The target is a PTS EIIB type-3 domain-containing protein from the Terrabacteria group.

Target sequence: MNILLVCAAGLSTSLLVNKMKASLTEEQKGWRIEAHPIAETADFINDFDVILLGPQVGHKLNAVKKDFESYNKPIAVINPVDYGMGRGKEVVEFAAKLYREQ

Starting nanobody, numbered sequentially along the chain: QVQLVESGGGSVQAGGSLRLSCAASGKDVRIHNYGWFRQAPGKEREGVAALFLIEGIPYYADSVKGRFTVSLDNAKNTVYLQMNSLKPEDTALYYCAAILWDEGTTDIQGTTMYWGQGTQVTVSA

Folding the sequences together gives this model.
């Protein structure tokens, strides 16, 4: 499963991505986790299964959903405290749940 | 490494306010994030608020947004949680947490979340 984080960029996003990668289990080996600026979403969305917005761009959720609805991929905002504290395991579990329940 | 000591918990009636404090101390630690978490009996621990110090941006759980405010007194190495309009559902053991960056790098290396021992908040109807 491939997870795309779209954000305004920053050190907190880099921290979270590294914590997410470190939390991957053996069964999740090979999962891709990448963060890119929200403006580049169209360039990457085809390569990813789940789209997560950082809370700083969470107000753009409806616009992103509308712009990319034809891709039929789950798009959601990361829990703000999980993001702010870099709780990578919890964010990976959130993405996996979104993928299973789509 | 870092020691976190919470204070300010107590009992209050619904609609009341409390201010929690978390004093951080330790040798040559670089705290980059503070967080407040809570755990009610029989429930999982949940995040309440976080403060990412480099950006100065607070993050809140939806259940407390607009009622709780996290802030930092840099001179005292103390993070606060101002809790207003308290509800019985806010009753929990409240924990302070902190995350450290490794010196001299932007790469995440063995970052650890440090926890305080907690302070009890009880909100009666």

All structures and binding outcomes here are computational predictions, and none comes from an experiment.

The first design combines Y34D and Y59L. The binder's Tyr34, in CDR1, grazes the target's Met85, while Tyr59, in CDR2, rests against the target's Pro55, Pro80, Tyr83 and Gly84. What is the predicted effect on binding? It is greatly reduced, and no reliable pose emerges. Losing the broad Tyr59 contact may be responsible, but the two changes cannot be separated. The starting nanobody remains the baseline.

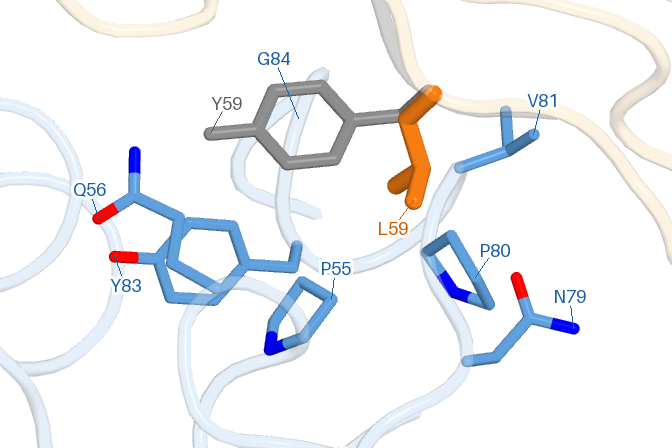
Y59L laid onto the earlier pose near the target's Pro55, Pro80, Tyr83 and Gly84, with the old side chain gray, the new one orange and target residues blue. In every panel, a dashed line is a polar contact in that particular model; a bond that most other predictions lack is treated as absent in the text.

A97K replaces a CDR3 alanine that just reaches the target's Met85. Will the target be bound less tightly? Yes, far less tightly in the prediction, with no dependable placement of the binder. A long, charged lysine probably fits poorly in this small space beside a hydrophobic residue.

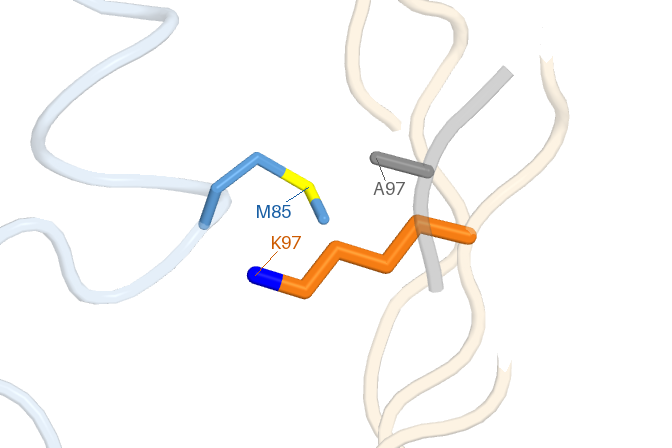
A97K beside the target's Met85.

Y34F removes only the hydroxyl from the tyrosine that grazes the target's Met85. Is predicted binding weaker or stronger? Neither. Phenylalanine keeps the same faint contact, suggesting that the hydroxyl contributes little. The baseline stays.

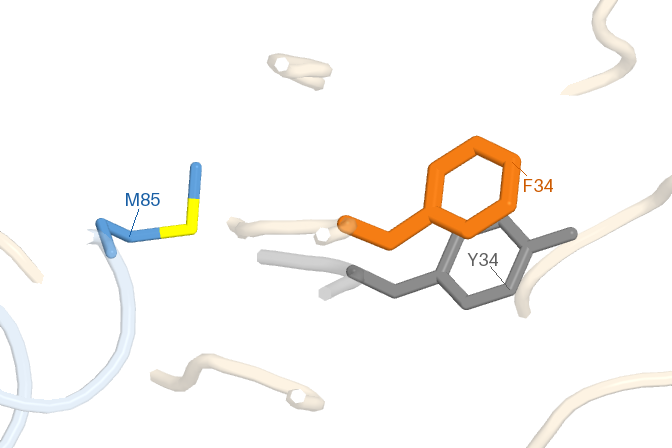
Y34F beside the target's Met85.

The next design pairs Y34F with Y59K, replacing the ring that lies across the target's Pro55, Pro80, Tyr83 and Gly84. How does modelled binding respond? It falls sharply, and the pose is uncertain. Since Y34F alone is tolerated, suspicion falls on lysine, which lacks a flat face to lay against this patch.

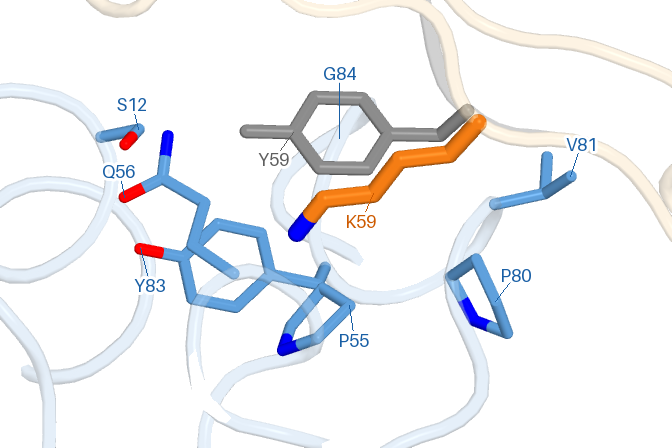
Y59K laid onto the earlier pose near the target's Pro55, Pro80, Tyr83 and Gly84.

Y59I and A97I put isoleucine at both that broad contact and the marginal one with the target's Met85. Is a looser hold expected? Yes, much looser, again without a trustworthy pose. Either the missing ring or the added bulk could be the cause.

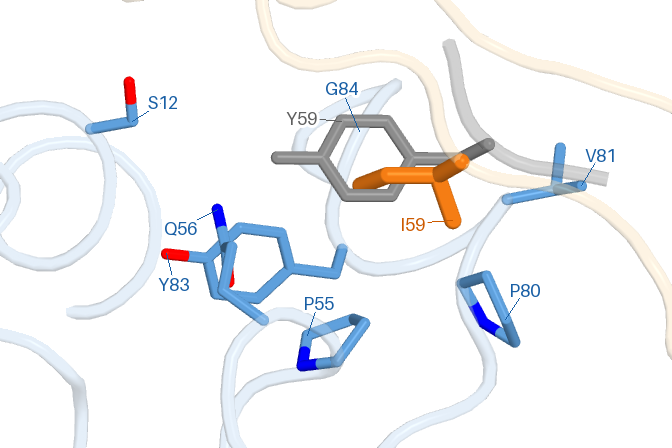
Y59I near the target's Pro55, Pro80, Tyr83 and Gly84.

I99N makes a polar residue of the CDR3 isoleucine that leans on the target's Met85. Does the prediction come out weaker or stronger? Stronger. Asparagine forms a hydrogen bond to the Met85 backbone, which seems to be worth more than the earlier hydrophobic contact. I99N enters the baseline.

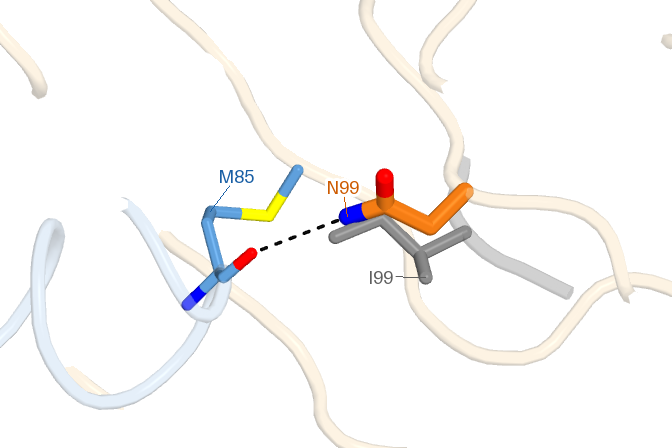
I99N beside the target's Met85.

Y59I now comes alone, replacing the tyrosine on the target's Pro55, Pro80, Tyr83 and Gly84. What happens to computed binding? It is greatly reduced. Isoleucine reaches only Pro80. The binder's Ile54 and Glu55 also lose contacts with the target's Leu11, and new contacts from its Phe52 and Trp115 do not compensate. Hydrophobicity without the ring's breadth appears insufficient.

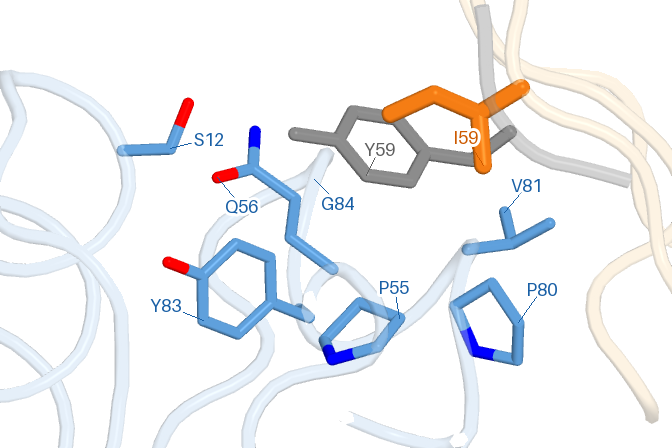
Y59I with the target's Pro55, Pro80, Tyr83 and Gly84.

I54E and Q109S alter a CDR2 residue touching the target's Leu11 and a CDR3 residue touching its Asn18. Will the target be held less tightly? No, it is predicted to be held more tightly. Glu54 still lies against Leu11, and the Ser109 backbone makes a hydrogen bond to the target's Lys19. That bond may help, but neither change is tested alone. Both join the baseline.

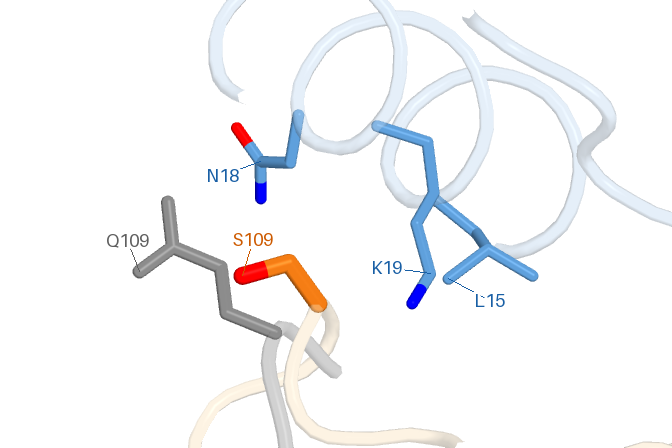
Q109S near the target's Leu15, Asn18 and Lys19.

A97L enlarges the alanine at the edge of the target's Met85. Weaker or stronger, as modelled? Much weaker. Leucine does settle against Met85, but the binder's Phe37 and Met113 both lose their contact with it. Together with the lysine result, this suggests that a large residue here crowds out useful neighbours.

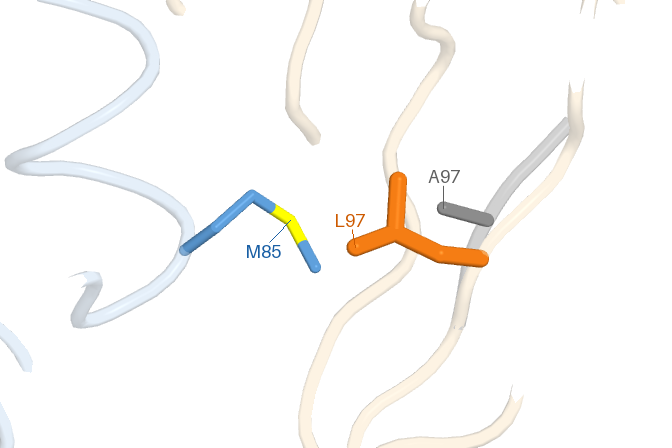
A97L beside the target's Met85.

N33W replaces a CDR1 asparagine that touches the target's Met85 and hydrogen-bonds to the backbone of its Gly84. What is the predicted consequence? Binding drops steeply, and no convincing pose is found. Tryptophan is probably too bulky for this close approach to the target's backbone.

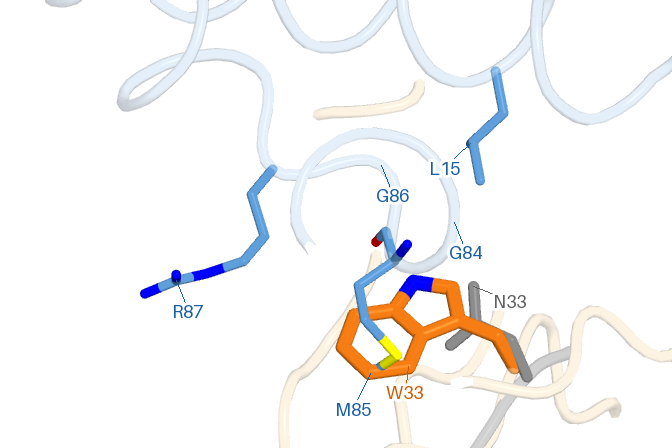
N33W laid onto the earlier pose near the target's Leu15, Gly84 and Met85.

S109T adds a methyl group to the serine whose backbone bonds to the target's Lys19. Is the modelled grip any looser? No, it is about equally tight. Threonine keeps the bond, as a backbone interaction allows, and adds a contact with the target's Asn18 to no evident benefit. Serine stays.

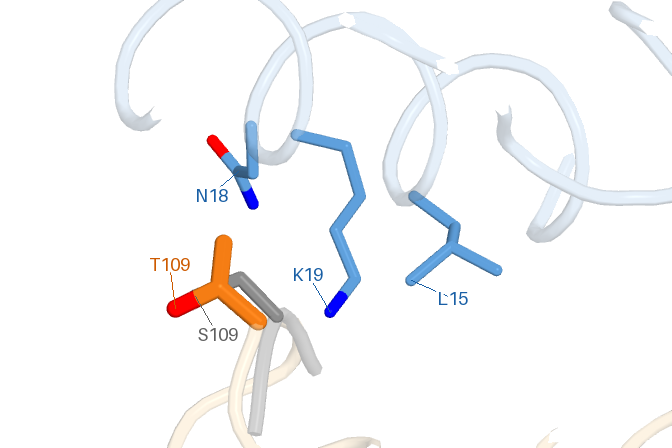
S109T near the target's Leu15, Asn18 and Lys19.

M113Q swaps the CDR3 methionine lying against the target's Met85 and Arg87 for a polar residue of similar length. Is computed binding weaker or stronger? Weaker. Glutamine only skims Met85, and the bond from the binder's Ser109 to the target's Lys19 disappears. The likely problem is that packing is given up with nothing in return.

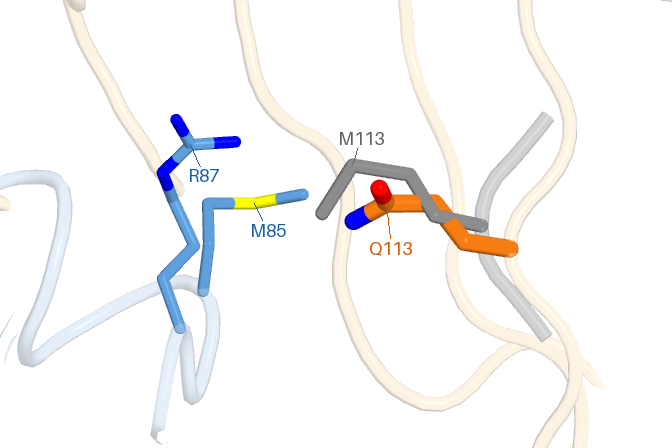
M113Q near the target's Met85 and Arg87.

Y59E brings a negative charge to the tyrosine's place on the target's Pro55, Pro80, Tyr83 and Gly84. What does that do to predicted binding? It reduces it. Glutamate touches both prolines but misses Tyr83 and Gly84, which again suggests that covering the whole patch matters.

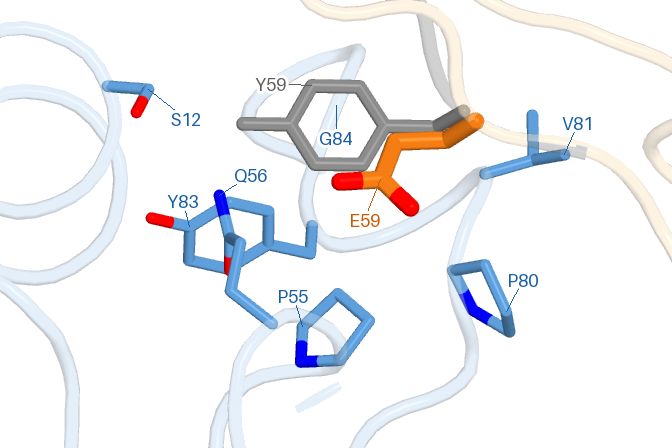
Y59E with the target's Pro55, Pro80, Tyr83 and Gly84.

H32I replaces a CDR1 histidine resting on the target's Leu15. Should we expect the target to be bound less tightly? No, far more tightly. Isoleucine itself only brushes the target's Leu11 and Leu15, so its own contacts hardly explain the gain. However, the binder's Trp101 now meets Leu11 and its Thr111 meets Leu15, although the Ser109 bond to Lys19 is lost. The change may let CDR3 settle against these leucines, and it is carried forward.

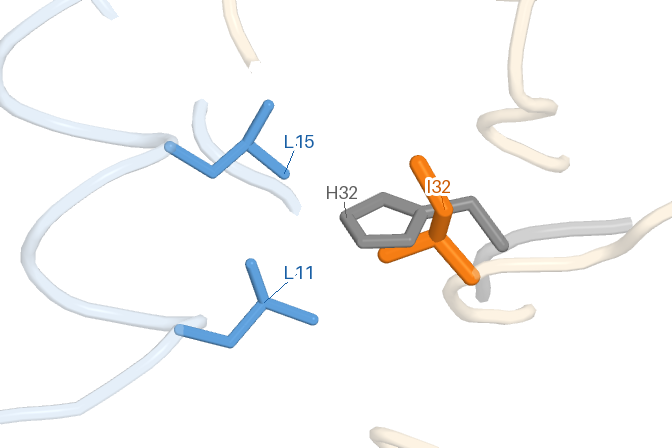
H32I near the target's Leu11 and Leu15.

N33R and F52L replace the asparagine at the target's Gly84 and Met85, and the CDR2 ring spanning its Leu11, Ser12 and Leu15. Weaker or stronger in the prediction? Far weaker. Arginine keeps the Gly84 backbone bond and the Met85 contact and reaches Leu15, but Leu52 touches only Gly84. The binder's Trp101 and Thr111 also lose their leucine contacts. Poorer coverage of that helix is a plausible cause, though neither change can be singled out.

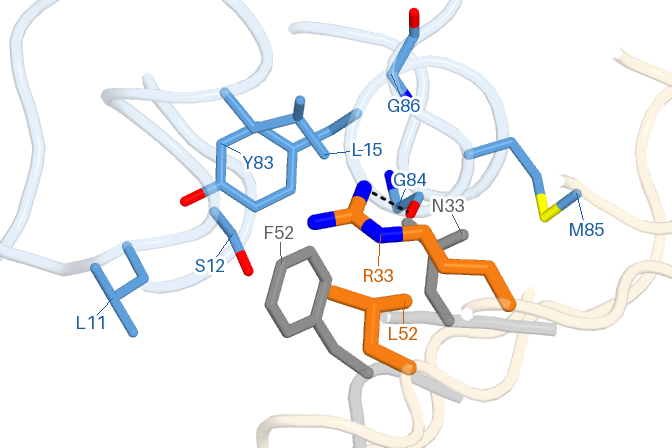
N33R and F52L near the target's Leu11, Ser12, Leu15, Gly84 and Met85.

M113E introduces an acid where methionine, in the current baseline, contacts the target's Met85. How is modelled binding affected? It is essentially unaltered. Glutamate forms a salt bridge with the target's Arg87, which may repay the lost packing in a way neutral glutamine cannot. Methionine is retained.

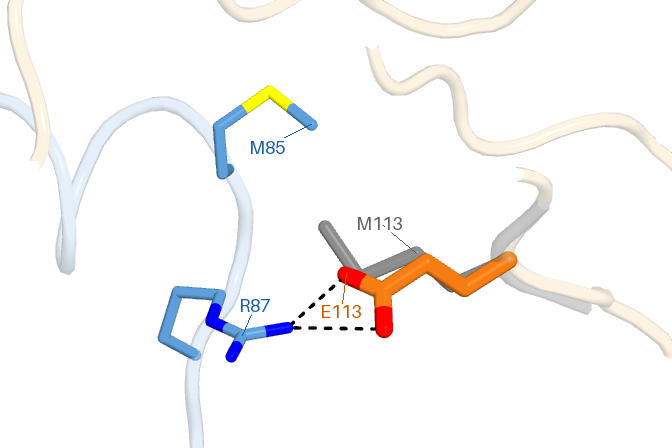
M113E near the target's Met85 and Arg87.

Y34F returns alongside N99D, altering the tyrosine that grazes the target's Met85 and the asparagine bonded to that residue's backbone. Is the predicted hold looser? Yes, much looser. Phe34 still grazes Met85, but Asp99 trades the backbone bond for a salt bridge with the target's Lys19. The binder's Trp101 and Thr111 lose their leucine contacts, and the Thr111 backbone loses its bond to Lys19. Because Y34F is neutral in the starting design, aspartate is the likelier cause: it lacks asparagine's hydrogen-bond donor and may pull CDR3 out of place.

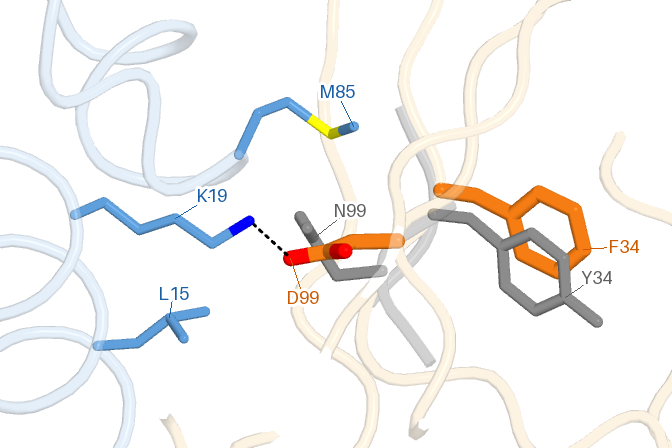
N99D and Y34F near the target's Leu15, Lys19 and Met85.

I57V shortens a CDR2 isoleucine in glancing contact with the target's Gln56. Is expected binding weaker or stronger? Neither. Valine makes the same light contact, so this position seems peripheral, and the change is not kept.

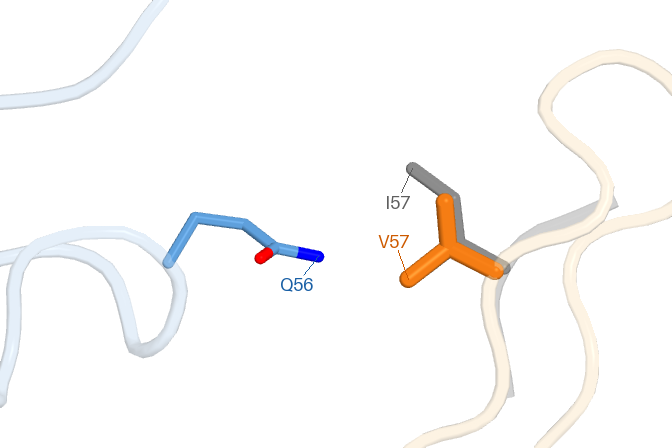
I57V beside the target's Gln56.

The best design overall carries H32I, I54E, I99N and Q109S. It is predicted to bind far better than the starting nanobody, with a confidently modelled interface.

Final sequence: QVQLVESGGGSVQAGGSLRLSCAASGKDVRIINYGWFRQAPGKEREGVAALFLEEGIPYYADSVKGRFTVSLDNAKNTVYLQMNSLKPEDTALYYCAANLWDEGTTDISGTTMYWGQGTQVTVSA

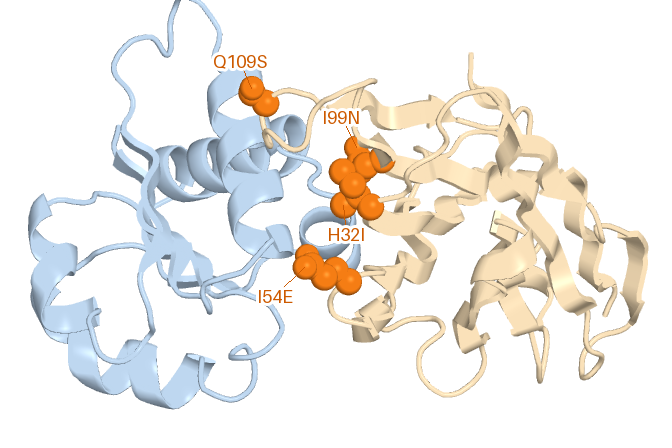
The whole final complex, with the target pale blue, the binder pale orange and side chains that differ from the start shown as orange spheres.

What does this target want from a binder? The predictions favor tyrosine at position 59, covering the target's Pro55, Pro80, Tyr83 and Gly84 and hydrogen-bonding to its Gln56. Around the target's Gly84 and Met85, they favor compact, neutral hydrogen-bond donors, Asn33 and Asn99, to engage the backbone, while the binder's Phe37, Ala50 and Met113 supply packing. Position 97 is best kept small, and 113 accepts either methionine or a glutamate paired with the target's Arg87.

Along the target's helix from Leu11 to Lys19, the favored design offers hydrophobic contact through Phe52, Trp101 and Ile108, with isoleucine at 32 apparently helping CDR3 to settle. The binder's Glu55 adds hydrogen bonds to Leu11 and Ser12, and its Thr111 to Lys19. Conservative swaps at 34, 57 and 109 make little predicted difference.

The predictions argue against losing the ring at 59, adding bulk at 33 or 97, placing glutamine at 113 and, less certainly, shrinking Phe52 or putting an acid at 99. A new contact or salt bridge does not appear to pay when it displaces the packing around it.